# Side-chain swaps in a nanobody against XisI

The target is the XisI protein of *Cuspidothrix issatschenkoi*: MDRIETYRNMIRNALKSYLDISYANANIRNRAAFDSESDQYLIISEGWAEKKHLHSCLIHIEIINGKVWIQCDNTEYGVANELMQSGIPKEDIVLGFHEPNVRQYTGFAVA

The starting nanobody, numbered sequentially along its chain, is: EVQLVESGGGVVQPGGSLRLSCVASRIKFSLFHVAWYRQTPGNQRDWLATIYTQRPQIYADSVKGRFTVSRDNAKNTVYLQMNSLRPEDTALYYCRDLLRGYWGQGTLVTVSS

A model of the two together, with the target as the first chain:
Amino acid sequence: MDRIETYRNMIRNALKSYLDISYANANIRNRAAFDSESDQYLIISEGWAEKKHLHSCLIHIEIINGKVWIQCDNTEYGVANELMQSGIPKEDIVLGFHEPNVRQYTGFAVA
Amino acid sequence: EVQLVESGGGVVQPGGSLRLSCVASRIKFSLFHVAWYRQTPGNQRDWLATIYTQRPQIYADSVKGRFTVSRDNAKNTVYLQMNSLRPEDTALYYCRDLLRGYWGQGTLVTVSS
């Protein structure tokens, strides 16, 4: 299994754990959308609190030029930490939710 | 929705200290990745610091050693402690929820004698 397919598996496995999260005050659930052809991996939180439609991205990961870009991470632990613990090296992870000039301070890849 | 409100700004003499607060609370979950910015008239907002839940905080070179970001999860609040303030720190200070892109309204800090 090549390096990128290994990363795809690690991403899918890490994100599946968020599908079991329950929200105490609403009919809200997490939904996965994984597309290996475009390398888009999303967890969407959606549902209703009374008359209010709640819809937001919990996690958005892409693979771009052989690196794992975290474009959105609304988790307490941090999905970057989880991916590193699964074996993705820091130099292959980009915190894409930071503007470019901030990324040099994060300890992850800049691009 | 998450809504951010900054507070704690004011007028302080050079060398003084201020602590700014950023509150985000609506749905019961933790505030995770928050950054502080500042803006002077006619300029873009400058990044100052970012706090995470499970990673070391990071700082811009211009404030490293003088500013400290921290959090109190029980109050769903993030703080910016500003020490050794200088006149060039005079600005409108914003917090930002990095995940949803929300900004606060800003709190004014003026450093002058």

All structures here are computed rather than measured, so every effect on binding is a prediction.

## Gln54His + Gly101Gln

Binder Gln54, in CDR2, rests against target Tyr77, and its backbone hydrogen-bonds to target Asn81. Gly101, in CDR3, makes no lasting contact. Predicted affinity goes up, and this candidate becomes the running best.

His54 keeps the same contacts and Gln101 adds no steady one, so the contacts do not explain the gain.

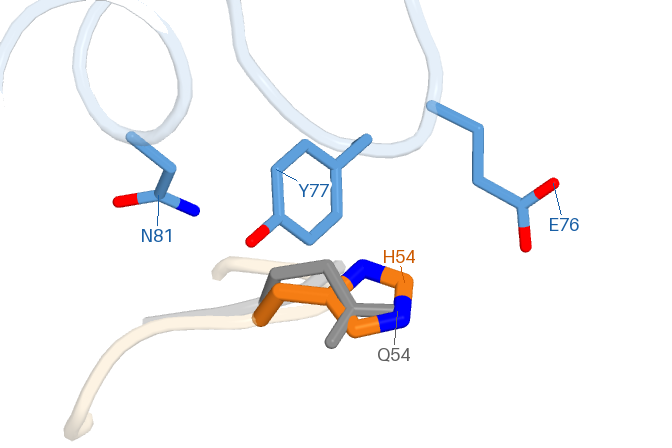
Gln54His beside target Tyr77 and Asn81, with the old side chain gray, the new one orange and target residues blue. Here and below, any dashes link polar atoms that lie close in one sampled model; the text counts only contacts that most of the models share.

## Arg55Val + Ile58Tyr

In CDR2, Arg55 touches target Phe108 and bonds to the backbone of target Thr106, while Ile58 lies against target Tyr105 and Thr106. Built from the running best, this candidate is predicted to be much the weaker binder.

No reliable pose emerges. Shortening one side chain and enlarging the other may spoil the fit.

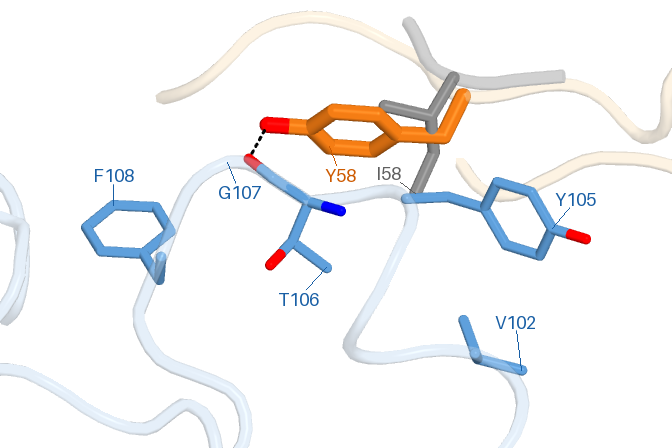
Ile58Tyr near target Tyr105 and Thr106.

## Phe32Arg + His54Met + Leu98Tyr

Phe32, in CDR1, covers target Thr75 and Glu76, His54 meets target Tyr77 and Asn81, and Leu98, in CDR3, grazes target His98. The binder bearing these swaps is modelled to engage less tightly than the running best.

Met54 preserves its position's contacts and Tyr98 leans on target His98, but Arg32 only brushes target Asn74. Lost aromatic packing is a plausible cause, though not isolated.

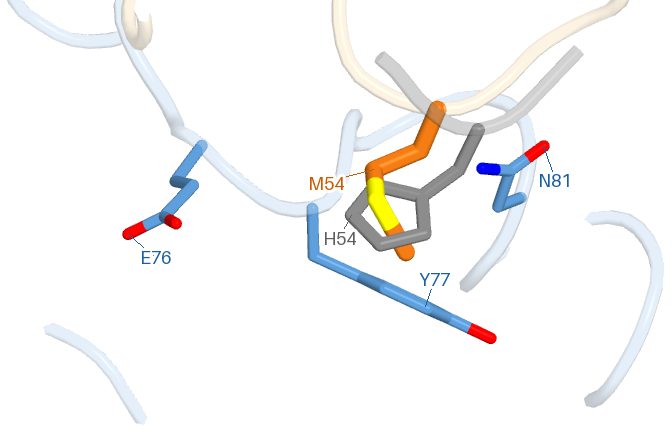
His54Met beside target Tyr77 and Asn81.

## Tyr52Gly + Leu98Arg

Tyr52, in CDR2, presses against and hydrogen-bonds to target His98, which binder Leu98 just reaches. The candidate is expected to fall far short of the running best in binding.

It cannot be placed with confidence. Removing a ring, adding a charge nearby, or both may be responsible.

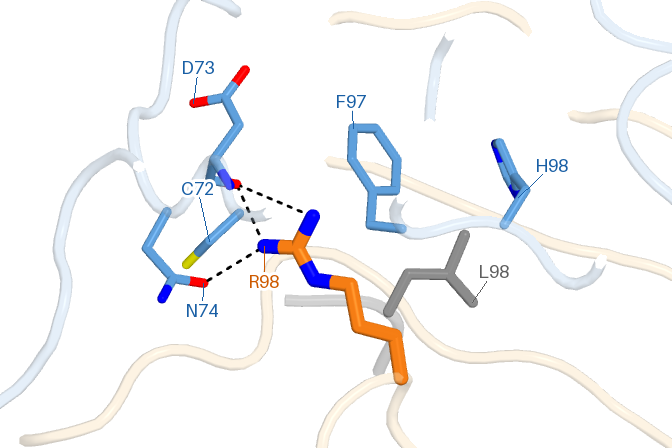
Leu98Arg near target Phe97 and His98.

## Phe32Tyr + Thr53Phe

Phe32 and CDR2's Thr53 both touch target Glu76, and Thr53 also bonds to its backbone. When you put these swaps into the binder, predicted affinity falls sharply.

The pose is uncertain. Phenylalanine lacks threonine's hydroxyl and needs more room, which may matter against this target loop.

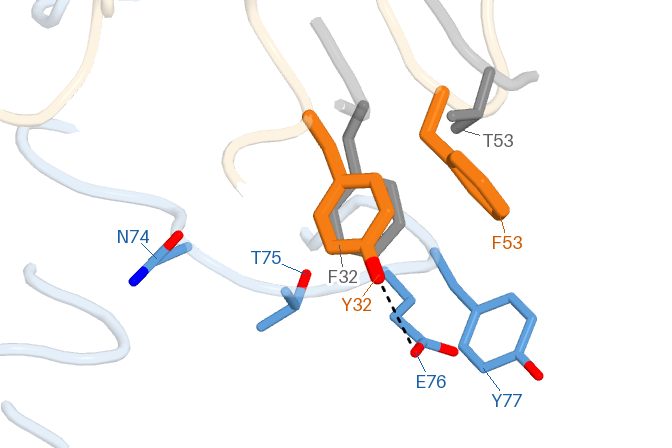
Phe32Tyr + Thr53Phe along target Asn74 to Tyr77.

## Phe32Tyr

This swap adds only a hydroxyl to the ring covering target Thr75 and Glu76. With it, the binder is predicted to hold about as firmly, and the running best stays.

Tyr32 still touches target Glu76. Its tolerance points to Thr53Phe, alone or in combination, as the previous candidate's problem.

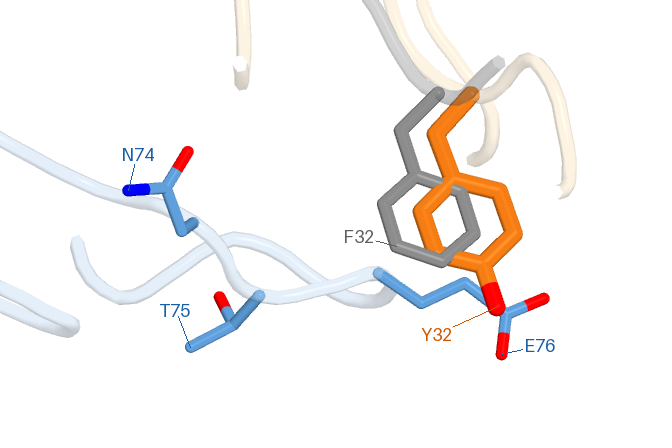
Phe32Tyr beside target Asn74, Thr75 and Glu76.

## His54Thr + Arg55Leu + Leu99Gln

His54 meets target Tyr77 and Asn81. Arg55 contacts target Thr106 and Phe108 but sits near the like charge of target Lys90. Leu99, in CDR3, lies on target Asp73 and Asn74. Predicted affinity goes up greatly, and all three swaps are carried forward.

Thr54 adds hydrogen bonds to target Asn81 and the target's Tyr77 backbone. Leu55 keeps the contact with target Phe108, Gln99 bonds to the backbone of target Asp73, and binder Tyr52 now reaches target Leu95 and Phe97. Relief of repulsion, polar bonding and closer packing may all contribute.

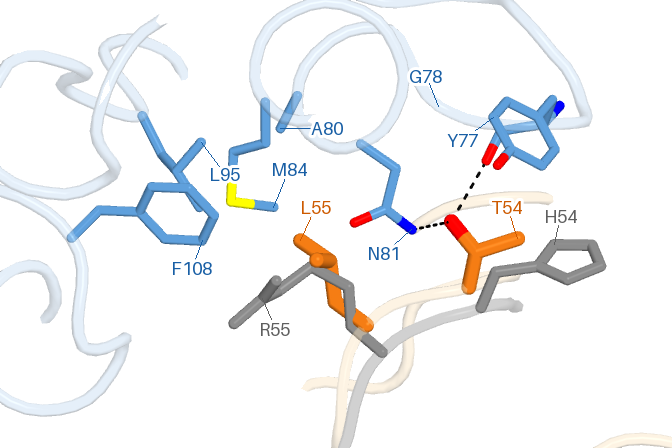
His54Thr + Arg55Leu among target Tyr77, Asn81 and Phe108.

## Leu55Phe + Arg96Tyr

Leu55 touches target Phe108, and Arg96, in CDR3, forms a salt bridge with target Glu99. Set against the running best, the candidate is the weaker predicted binder.

Phe55 extends to target Ala80 and Asn81, but Tyr96 finds no stable partner and binder Tyr52 leaves target Leu95 and Phe97. These losses probably outweigh the added packing.

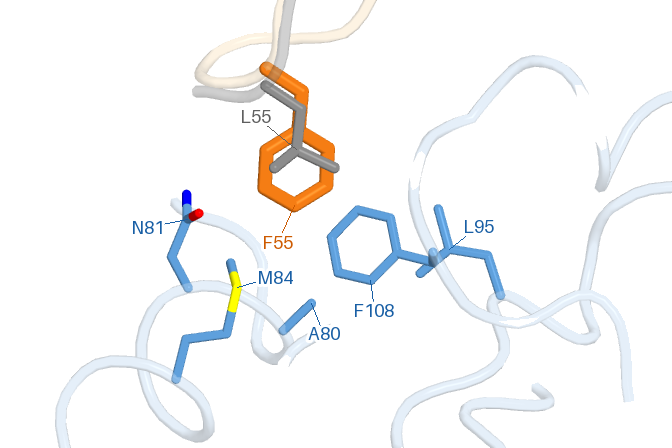
Leu55Phe among target Ala80, Asn81 and Phe108.

## Thr54Met

Thr54 hydrogen-bonds to target Asn81 and the target's Tyr77 backbone. The binder bearing methionine is modelled to engage about as tightly as the running best, so threonine stays.

Met54 keeps only the packing against target Tyr77 and its own backbone bond to target Asn81. Threonine's side-chain bonds therefore seem replaceable.

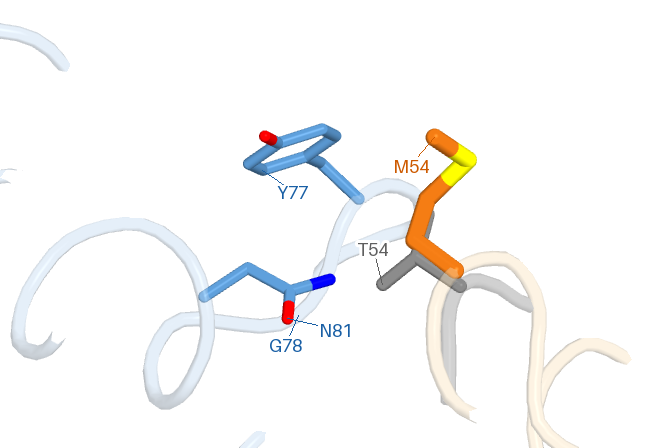
Thr54Met beside target Tyr77, Gly78 and Asn81.

## Thr54Arg + Leu55Gly

Thr54 and Leu55 together contact target Tyr77, Asn81 and Phe108. Given these swaps, binding is expected to fall far below that of the running best.

No dependable pose results. Glycine cannot supply leucine's hydrophobic surface, and arginine may fit poorly next door.

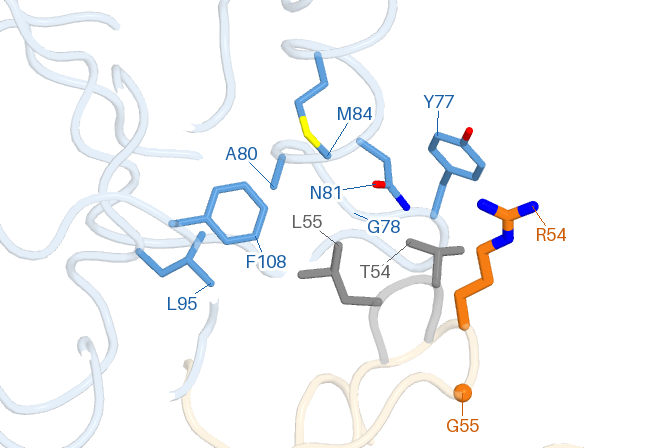
Thr54Arg + Leu55Gly laid onto the earlier design's pose, near target Tyr77, Asn81 and Phe108.

## Gln101Gly

In the running best, Gln101 hydrogen-bonds to the backbone of target Phe97. When you restore glycine, predicted affinity roughly holds, and glutamine is retained.

That bond disappears, as does the salt bridge from binder Arg96 to target Glu99. Neither appears essential, so the bridge alone is unlikely to explain Leu55Phe + Arg96Tyr.

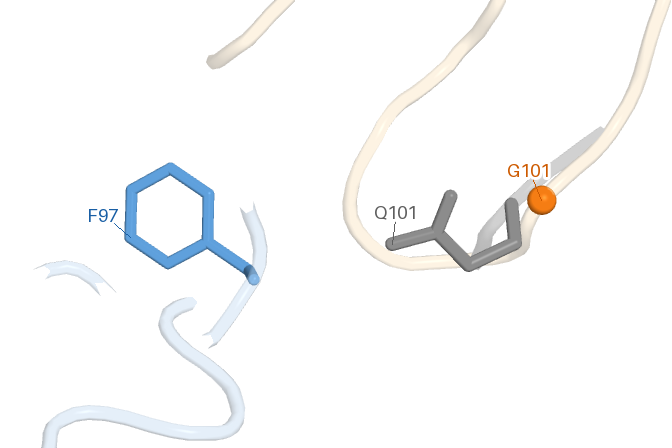
Gln101Gly beside target Phe97.

## Gln99Ser

Gln99 lies against target Asp73 and Asn74 and bonds to the former's backbone. With serine, the binder is predicted to hold more firmly, and it becomes the running best.

Ser99 keeps the backbone bond and the contact with target Asn74, while binder His33, in CDR1, gains a hydrogen bond to target Asp73. The shorter side chain may leave room for that pairing.

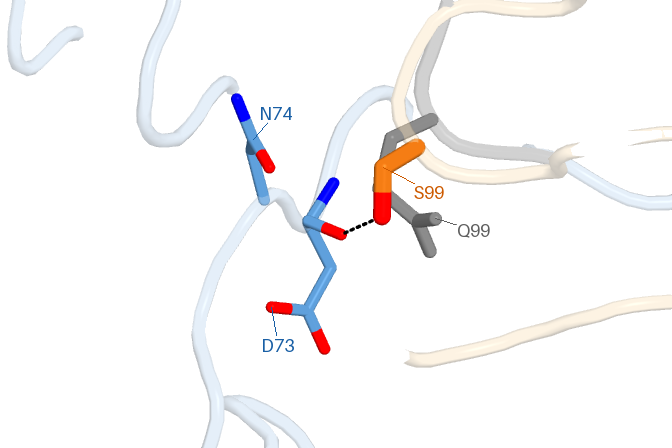
Gln99Ser beside target Asp73 and Asn74.

## Tyr52Ser + Leu55Gly

Tyr52 contacts target Leu95, Phe97 and His98, and Leu55 touches target Phe108. The resulting candidate is predicted to be a far weaker binder.

Neither small replacement keeps a steady contact. The pose shifts, and the binder's His33 and Thr53 lose their hydrogen bonds, suggesting that the larger pair helps seat the nanobody.

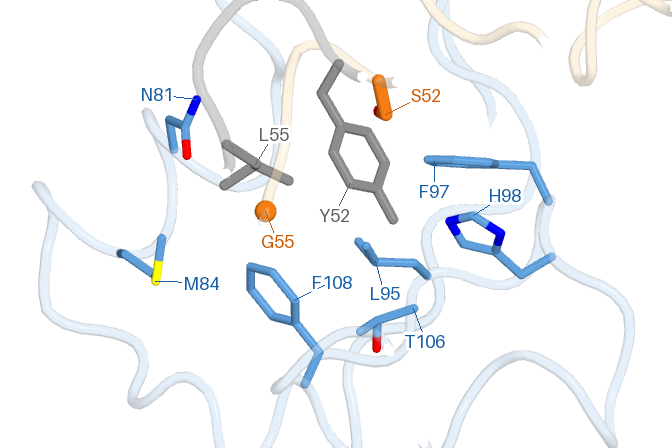
Tyr52Ser + Leu55Gly near target Leu95, Phe97, His98 and Phe108.

## Tyr52Phe + Leu98Phe

Tyr52 hydrogen-bonds to target His98, and Leu98 now rests on target Phe97. The binder bearing both phenylalanines is modelled to engage far less tightly.

Phe52 retains the ring's packing but lacks the bond, while Phe98 touches target Phe97 and His98. The missing hydroxyl is a likely cost, though extra bulk at binder position 98 may also hurt.

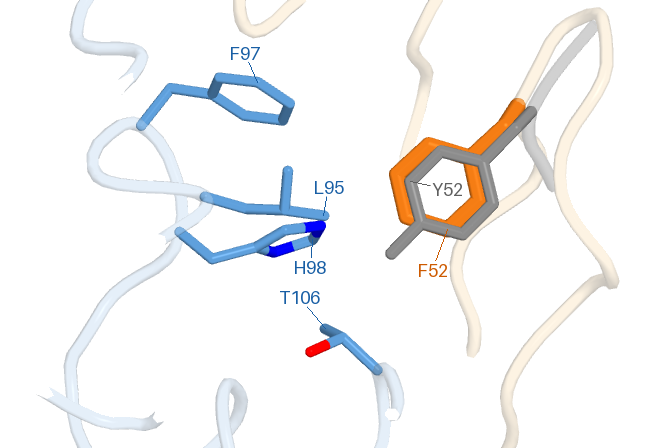
Tyr52Phe among target Leu95, Phe97 and His98.

## Thr54Arg + Leu98Glu

Thr54 bonds to target Tyr77 and Asn81, and Leu98 meets target Phe97. The candidate is expected to trail the running best in binding by a wide margin.

Arg54 loses threonine's side-chain bonds, and Glu98 only skims the target. The binder's Arg96 and framework Tyr37 both release target Glu99, perhaps because the new carboxylate repels it.

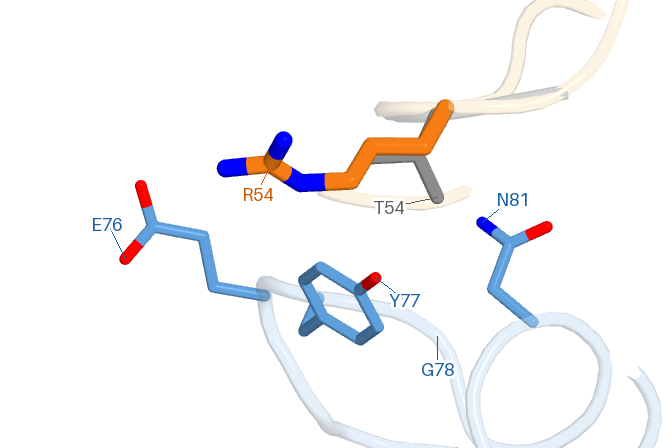
Thr54Arg beside target Tyr77 and Asn81.

## Ile58Lys + Ser99Tyr

Ile58 lies against target Tyr105 and Thr106, and Ser99 meets target Asp73 and Asn74. When you make both swaps, predicted affinity drops steeply.

The placement is unresolved. Lysine may suit isoleucine's packing site poorly, and tyrosine may crowd the space serine occupies.

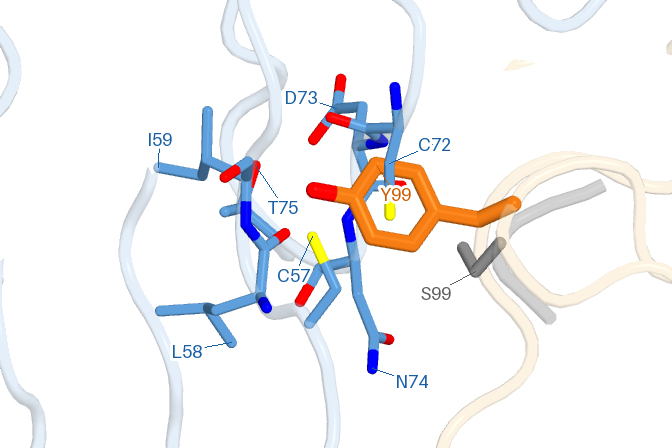
Ser99Tyr laid onto the earlier design's pose, near target Asp73 and Asn74.

## Tyr52Trp

Tyr52 sits against target Leu95, Phe97 and His98, hydrogen-bonding to the last. With tryptophan, the binder is predicted to hold less firmly.

Trp52 touches the same residues without that bond, and binder His33 loses its bond to target Asp73. Although binder Thr50 now bonds to target His98, the site seems to prefer tyrosine's shape and hydroxyl.

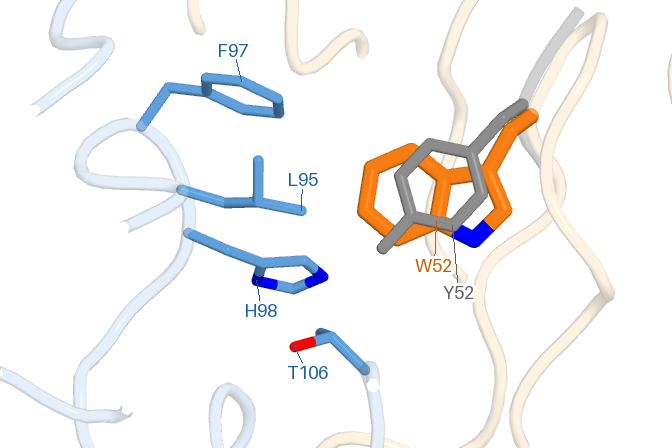
Tyr52Trp among target Leu95, Phe97 and His98.

## His33Leu + Thr54Arg + Leu55Gly

His33 bonds to target Asp73, Thr54 bonds to target Tyr77 and Asn81, and Leu55 touches target Phe108. Predicted affinity goes down greatly.

Leu33 touches target Asp73 and Phe97 without a hydrogen bond, and Gly55 gives up target Phe108. Arg54 gains a salt bridge and a backbone bond with target Glu76, apparently too little to compensate.

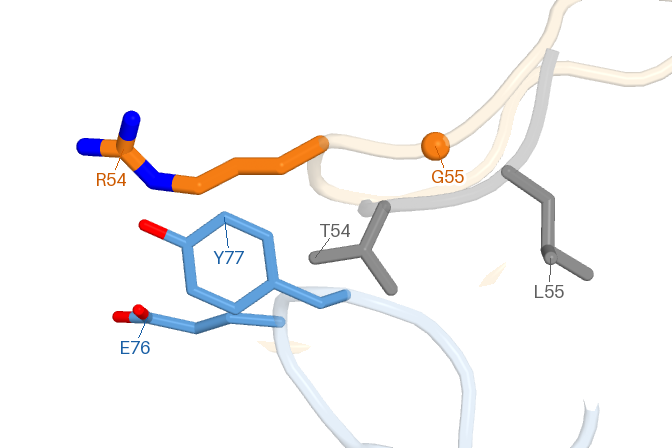
Thr54Arg + Leu55Gly near target Glu76 and Tyr77, with the old binder laid onto the new pose.

## Phe32Asp + Ser99Thr

Phe32 spans target Asn74 to Glu76, and Ser99 bonds to the backbone of target Asp73. Compared with the running best, the candidate is predicted to bind much more weakly.

Asp32 only grazes target Asn74. Thr99 still touches that residue, but neither it nor binder His33 bonds to target Asp73. An acid facing an acidic loop and a branched residue at 99 could each contribute.

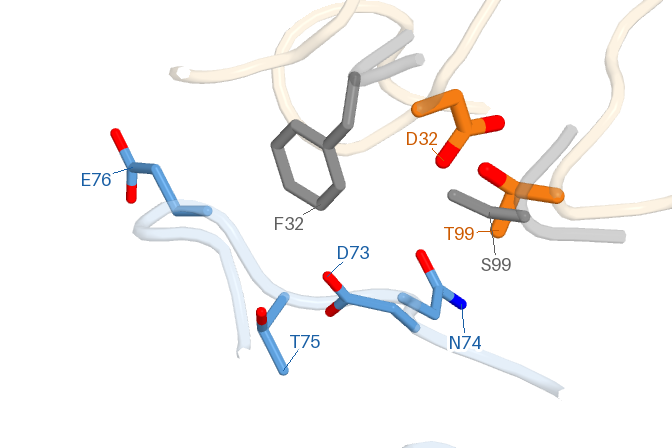
Phe32Asp + Ser99Thr along target Asp73 to Glu76.

## Gln54Thr + Arg55Leu + Leu99Ser + Gly101Gln

The best design overall is the Gln99Ser candidate, which carries these four changes from the start and is predicted to bind far better than the starting nanobody.

Its sequence is: EVQLVESGGGVVQPGGSLRLSCVASRIKFSLFHVAWYRQTPGNQRDWLATIYTTLPQIYADSVKGRFTVSRDNAKNTVYLQMNSLRPEDTALYYCRDLSRQYWGQGTLVTVSS

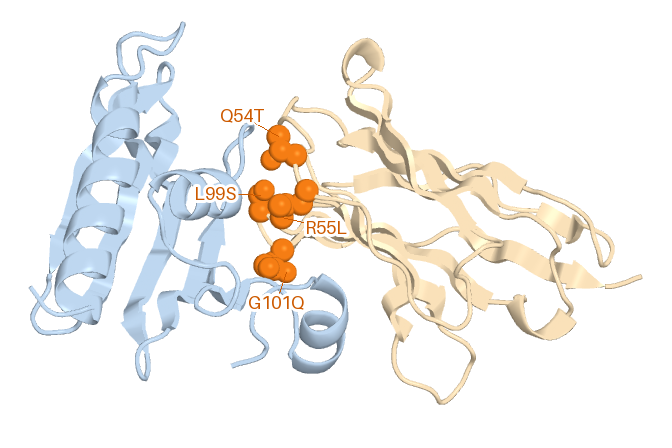
The final complex, with the target pale blue, the binder pale orange and the side chains that differ from the start as orange spheres.

The predictions favor an interface centered on CDR2. Tyr52 supplies a ring and a hydrogen bond at target Leu95, Phe97 and His98, while aliphatic Leu55 and Ile58 cover target Phe108 and Tyr105, respectively. Position 54 accepts threonine or methionine. Framework Tyr37 and Trp47 also touch the target, but their preferences are untested.

Along target Asp73 to Glu76, the predictions favor an aromatic ring at binder position 32 and hydrogen-bonding residues around it: His33, Thr53 and a small serine at 99. The polar contacts of binder Arg96 and Gln101 appear dispensable.

They disfavor replacing Tyr52, even with another aromatic residue. Other swaps to avoid, judged only from combinations, are a charge at 32, bulk at 53, arginine at 54, glycine at 55, tyrosine at 99, and charged or aromatic replacements for Ile58 and Leu98.